A nanobody against an acyl carrier protein, substitution by substitution

One serine stood out in this site: the one at the start of a helix, where acyl carrier proteins typically carry their phosphopantetheine arm. Our target was the acyl carrier protein of Phascolarctobacterium sp., and the binder was a nanobody of 122 residues. All the structures and effects that follow came from computation, and none was measured in an experiment.

The target sequence was: MELKEKLALIEEIFDVEEGSLTPETLLADVDEWDSIAALSLIVMLDENFEKTVSGAQIKALESVNDILVYMN

The starting nanobody was: QVQLVESGGGSAQPGGSLRLSCAVSGSTLRPFYIGWFRQAPGKQRELVARIFIFRGSPNYADSVKGRFTISRDNGWNTVYLQSNSLKPEDSAVYYCNVILLDEERLRVWRYWGQGTQVTVSS

Co-folded model of the target and the binder:
């Protein structure tokens, strides 16, 4: 899966405009990064990448790139 | 035990309509996602329409936008797919799908119905 496609999945979770995120974007700067977005991320990782993440791993996320690390 | 039962499939003429229903039982949680997938012979199962319970508009496959409408009752016990302007390309087995998230354990469960056949004559 290409980087642009991975970013689009993340942008969908945050319900933000296509192309608005970069790997360097800090989650603290994304107002839409909330508890609902975190739950949606868990489901997206399971559904698309067969990854299971813990609450600690979710809390450790700081940037979009930290999410991209799970998207393989 | 979560169970999904589809109904409303059948045969239609091109340009016709069918209304699919999915009865959801046995869940104590609201669905996280609920929707419809379809599979034509020799093809992979594809998303048709899906509702995210917390926010946003329903997600539709490009091939059905403007023709199909997903909806649900207030209790999330039934989800519907109003399928208008049907084409032969819409012929497939349609599956109801529910995704539940156990927020306490952060675990995802996926449930599928047995499917209902939609056949649009050519």

Numbering ran sequentially along each chain, with no antibody scheme. After the serine, S35, the target's helix presented the greasy side chains I36, L39 and V43, with the polar S40 among them, and then the acids D46 and E47. Each step altered the template, meaning the best nanobody so far, which was replaced only when a variant outdid it.

We begin in CDR2 with R50A, which was predicted to destabilize the complex severely. The arginine had formed a salt bridge with the target's E47. Alanine had neither the charge nor the reach for that, and the variant could not be placed reliably on the target.

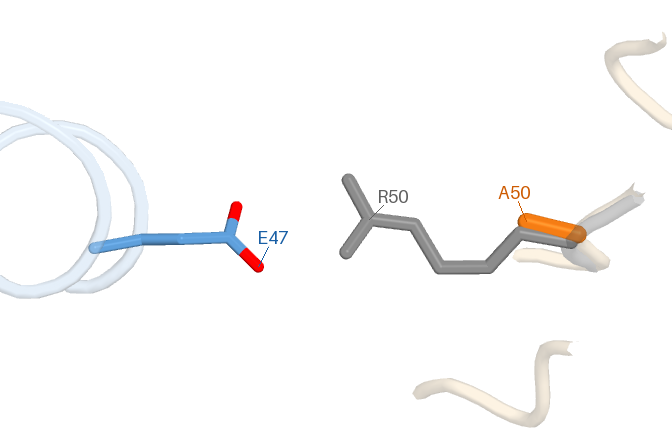
R50A laid onto the earlier pose near E47, with the old side chain in gray, the new one in orange and target residues in blue. In every panel, a dashed line is a polar contact in that particular model; the discussion ignores those that don't recur across predictions.

With L106S, in CDR3, predicted binding was reduced. The leucine had rested against the target's I42 and S54. The variant's pose was uncertain, but a small polar serine would plausibly have left that nonpolar contact unfilled.

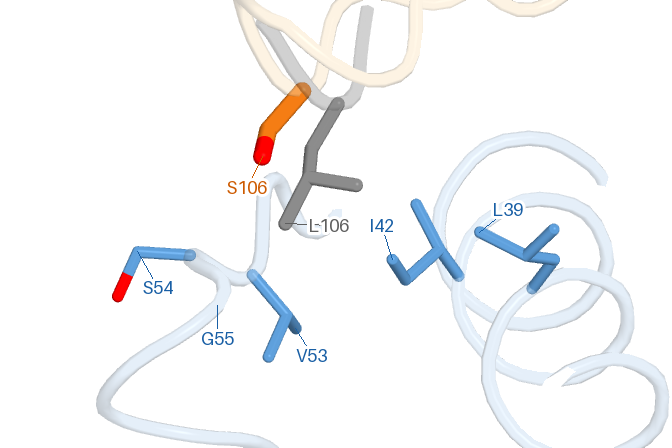
L106S beside the target's L39, I42, V53, S54 and G55.

Y33H, in CDR1, was predicted to destabilize the complex. The tyrosine had lain against the target's V43, and histidine's smaller, more polar ring may have covered the valine less well. No dependable pose emerged to test that idea.

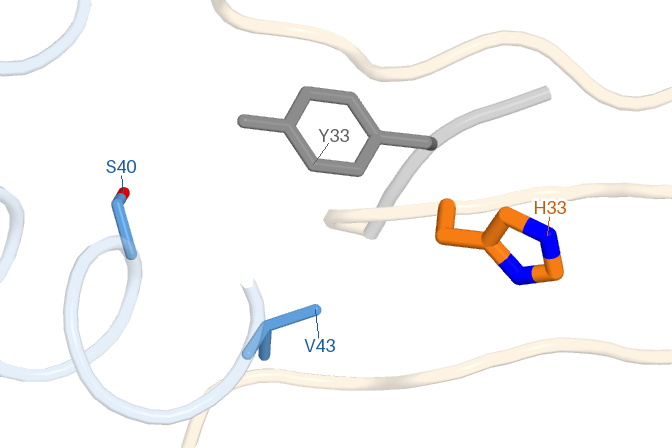
Y33H with the target's S40 and V43.

The next step paired F54N in CDR2 with I99L in CDR3, and predicted binding fell sharply. F54 had covered the target's I36, while I99 had only grazed V43 and E47. Losing an aromatic ring over an isoleucine was a plausible cause, but the variant's placement was unresolved and neither substitution was tried alone.

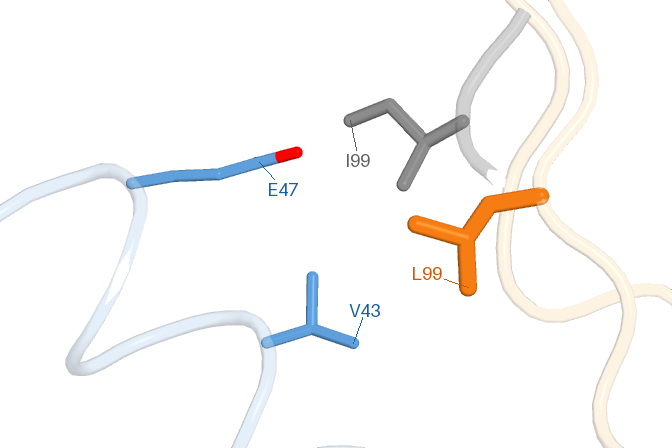
I99L near the target's V43 and E47.

For N59G, in CDR2, the prediction was a strongly destabilized complex, with no trustworthy pose. The asparagine had merely brushed the target's E12, so its contacts did not explain so large a loss. Glycine may have loosened the nanobody's own backbone.

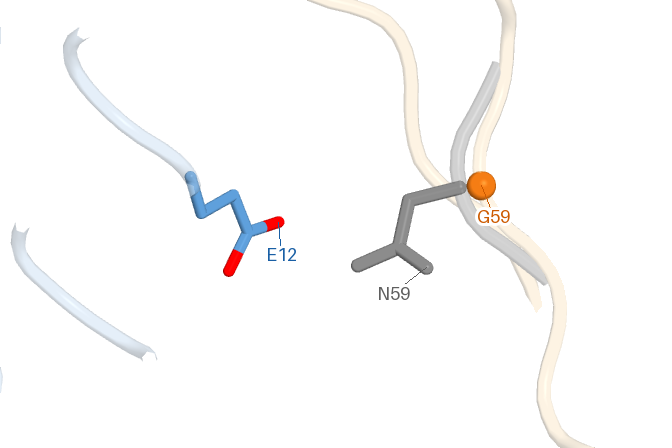
N59G laid onto the earlier pose, near the target's E12.

Y33F reduced predicted binding. Phenylalanine kept the ring that had met the target's V43 and lacked only the hydroxyl, yet the binding mode became uncertain. Together with the histidine result, this suggested that the position needed both the ring and the hydroxyl of tyrosine.

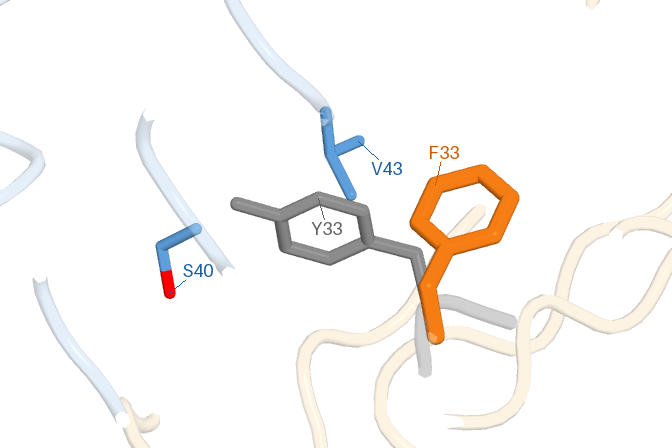
Y33F with the target's S40 and V43.

Next door in CDR1, F32L was predicted to stabilize the complex, and it entered the template. Phenylalanine had spread across the target's L39, S40 and V43, whereas leucine leaned on L39 alone, and the pose shifted. The nanobody's E103 now lay against S35 and hydrogen-bonded to it. Its R55 left D34 and I36 for D15, and its L101 let go of V43. The smaller side chain may have let the nanobody settle more comfortably on the helix.

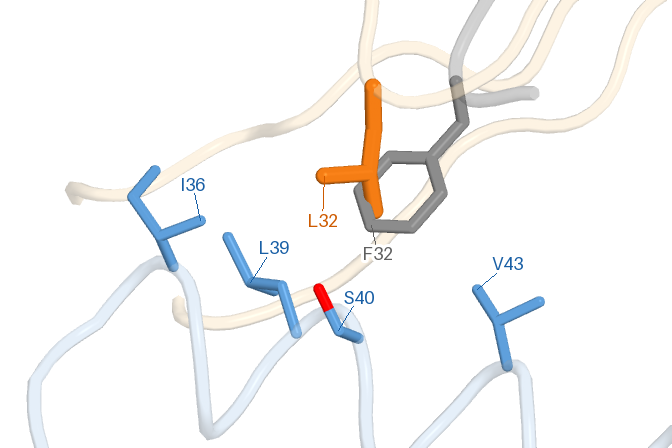
F32L among the target's I36, L39, S40 and V43.

R30P, also in CDR1, improved predicted binding and was carried forward. Arginine had made only glancing contact with the target's I36, and proline made no lasting contact at all. The interface offered no explanation, although proline may have stiffened the loop in a useful shape.

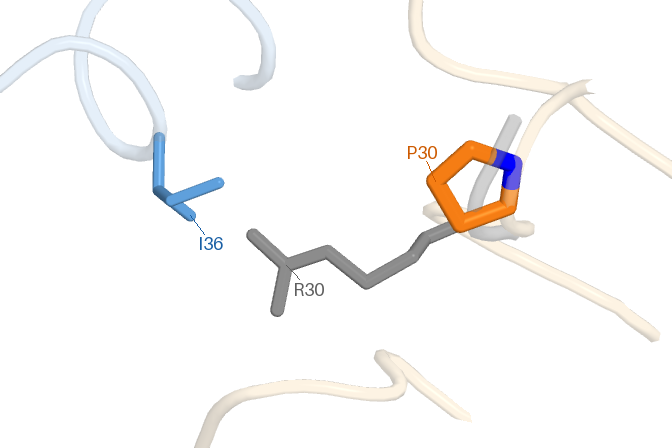
R30P near the target's I36.

In CDR3, E104P was predicted to destabilize the complex. Neither residue touched the target consistently, so the contacts were again silent. Proline restricts the backbone wherever it goes, and this loop may have needed a different shape.

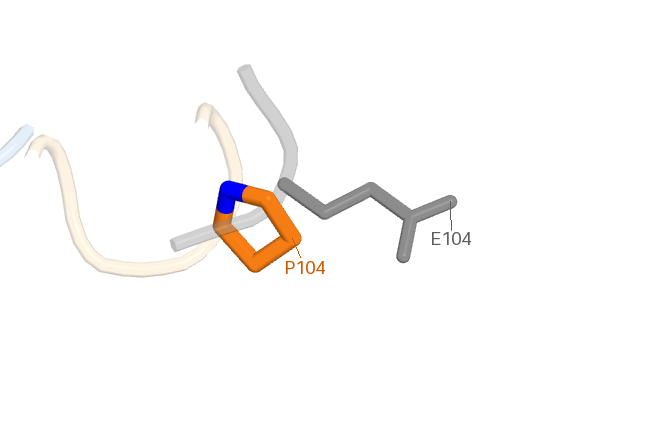
E104P, with the old binder laid onto the new pose and no target residue close enough to draw.

With L101A in CDR3, predicted binding was improved, and the alanine stayed in the template. Leucine had pressed against the target's L39, which alanine only skimmed, but the nanobody's E103 gained a contact with I36. Trimming one side chain had perhaps made room for its neighbor to approach the helix.

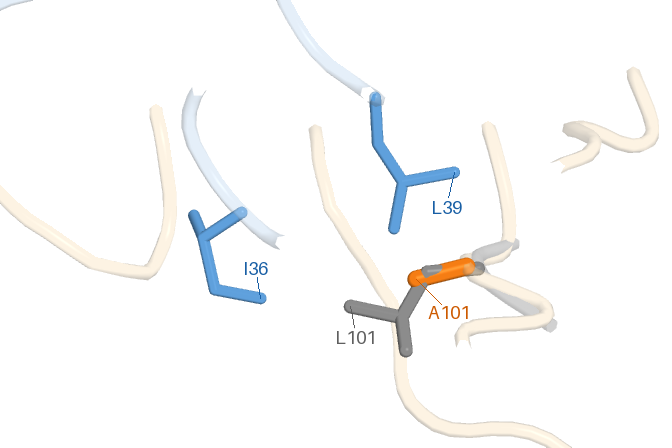
L101A beside the target's I36 and L39.

Y33Q in CDR1, together with D102A in CDR3, was predicted to destabilize the complex greatly. Glutamine traded the tyrosine's contact with the target's V43 for a hydrogen bond to E47, while position 102 stayed at the fringe of L39. Elsewhere, the nanobody's R55 met I36, its A101 met L39 and its N59 hydrogen-bonded to E12, without rescuing the design. The loss fitted the earlier results for Y33, though D102A may have shared the blame.

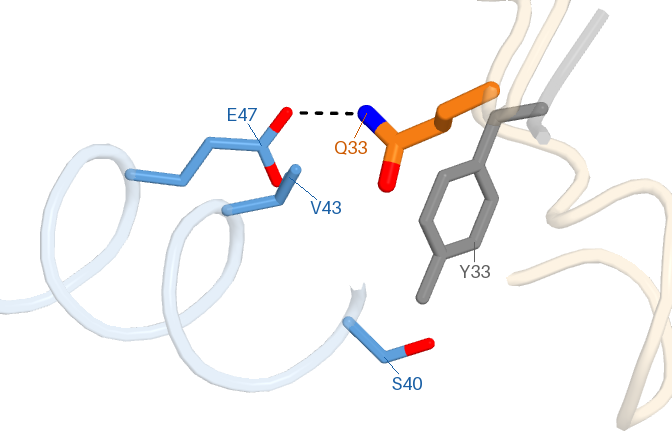
Y33Q with the target's S40, V43 and E47.

R110Y, in CDR3, lowered predicted binding. Arginine had by now been forming salt bridges with both D46 and E47 of the target, and tyrosine offered only a hydrogen bond to D46. The nanobody's V108 also came away from the target's L39, while its A101 and E103 moved onto it. A neutral side chain was probably a poorer partner for two adjacent acids.

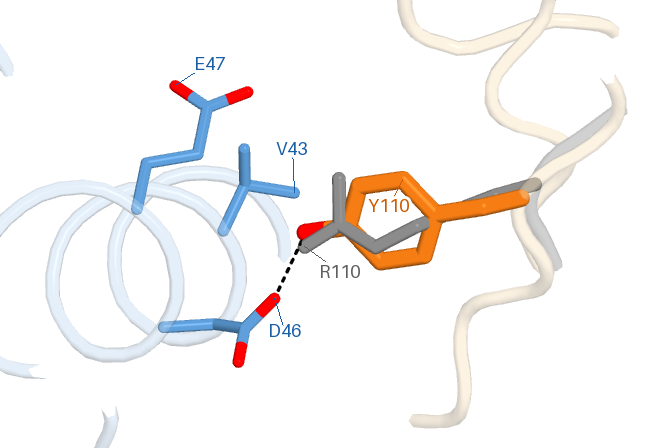
R110Y with the target's V43, D46 and E47.

F52H and G56D came together in CDR2 and were predicted to stabilize the complex, so both joined the template. Phenylalanine had sat against the target's I36, whereas histidine hydrogen-bonded to S40, giving that hydroxyl a polar partner. Position 56 had no stable target contact before or after, but the neighboring R55 gained a salt bridge with the target's D15. The histidine's bond was an appealing explanation, yet the credit could not be divided between the two substitutions.

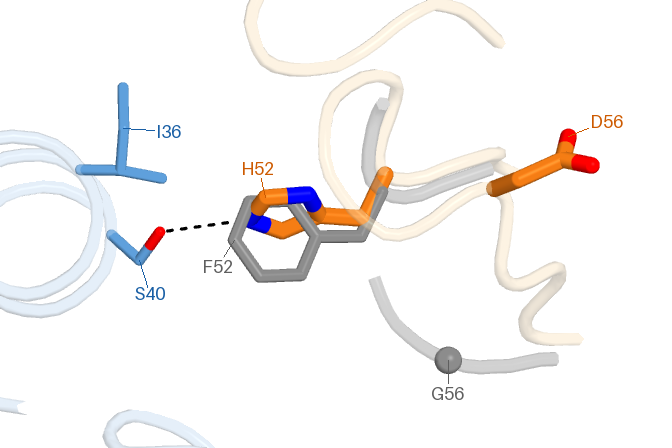
F52H and G56D, with the target's I36 and S40.

Back in CDR2 at position 50, R50K reduced predicted binding. Lysine kept the salt bridge with the target's E47, but the surrounding contacts changed. The nanobody's R55 lost its bridge to D15 and its V108 left L39, while its A101 and E103 met L39 and its N59 hydrogen-bonded to E12. Read alongside the larger loss with alanine, this suggested that charge did part of the job and that arginine's longer reach and broad, flat tip did the rest.

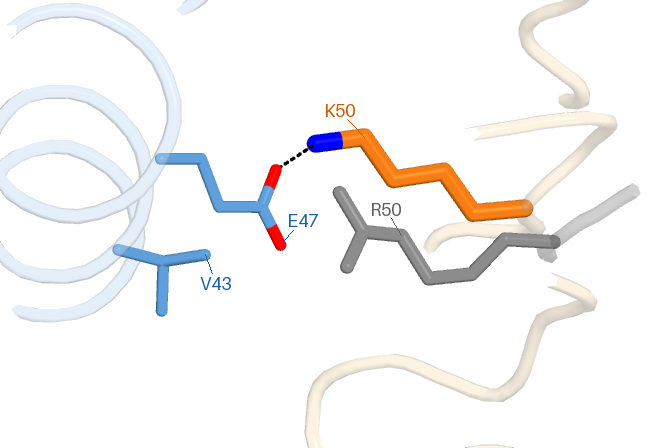
R50K with the target's V43 and E47.

P58T, in CDR2, left predicted binding essentially unchanged, and the template kept its proline. Neither side chain held a contact with the target. The salt bridge from the nanobody's R55 to the target's D15 disappeared at no evident cost, a hint that it contributed little.

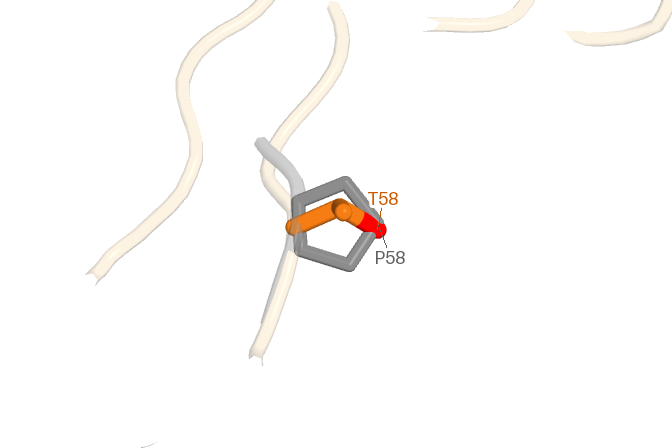
P58T, with no target residue close enough to draw.

With L32Y in CDR1, predicted binding was greatly reduced. Leucine had touched only the target's L39. Tyrosine lay against L39 and S40, and hydrogen-bonded to the S40 side chain and to the backbone of I36 and S40. However, the nanobody's E103 moved from I36 to L39, its V108 moved from L39 to I42, and its A101 closed on L39. Since leucine had also outdone phenylalanine, an aromatic ring was probably too bulky here, however many bonds it could make.

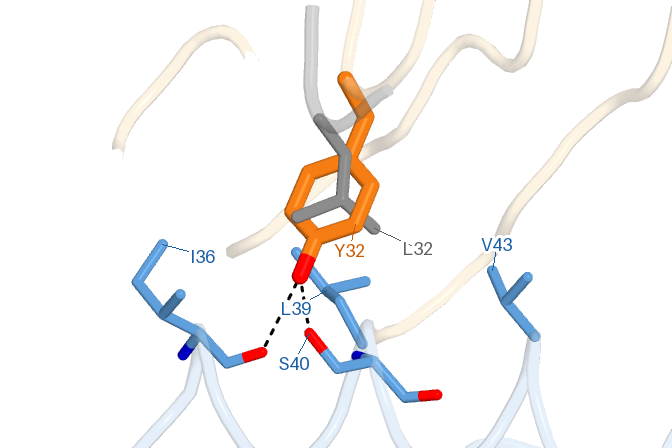
L32Y among the target's I36, L39, S40 and V43.

I53A, in CDR2, was predicted to stabilize the complex and was taken into the template. Neither isoleucine nor alanine engaged the target steadily. The nanobody's R55 lost its salt bridge with D15, and its E103 no longer lay as closely against S35, so the contacts did not account for the gain. A smaller residue may have eased the loop between H52 and F54.

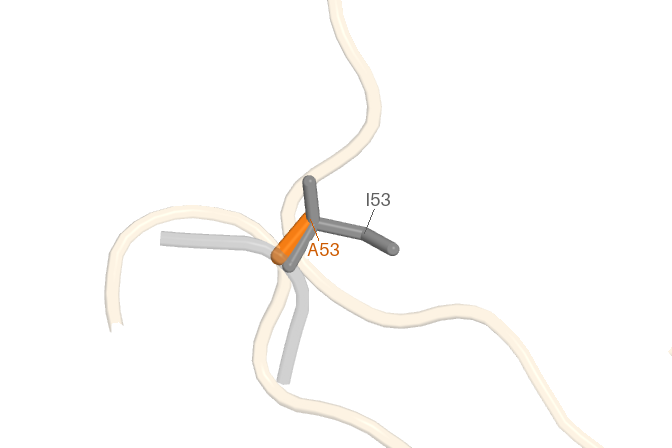
I53A, with no target residue close enough to draw.

That template was the best design overall, carrying R30P, F32L, F52H, I53A, G56D and L101A. Its predicted binding was greatly improved over the start, and its interface was modelled with confidence.

The final sequence was: QVQLVESGGGSAQPGGSLRLSCAVSGSTLPPLYIGWFRQAPGKQRELVARIHAFRDSPNYADSVKGRFTISRDNGWNTVYLQSNSLKPEDSAVYYCNVILADEERLRVWRYWGQGTQVTVSS

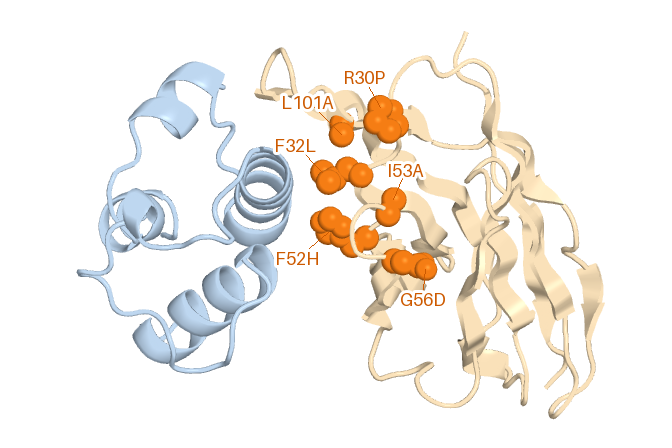
The whole final complex, with the target in pale blue, the binder in pale orange and the side chains that differ from the start as orange spheres.

So what did this target want from a binder? The predictions favored, first, nonpolar cover for its helix. In the final model, the nanobody's F54 covered I36, its L32 and V108 met L39, and its Y33, I99 and V108 met V43. Its L106 reached across L39 to G55, I58 and K59. Fit seemed to matter more than bulk: leucine was preferred to aromatic rings at binder position 32, and alanine to leucine at 101, while tyrosine outdid every replacement tried at 33.

They also favored arginines at binder positions 50 and 110, facing the target's E47 and D46. Hydrogen bonds from the nanobody's H52 to S40, E103 to S35 and R55 to the backbone of I13 completed the final model, though none was tested in isolation. Away from direct contact, proline suited position 30 and alanine suited 53.

The predictions argued against replacing either arginine, even with lysine at 50, and against serine at 106, glycine at 59 or proline at 104. They also warned against choosing a side chain simply for its extra hydrogen bonds, since tyrosine at 32 added them and predicted binding fell steeply.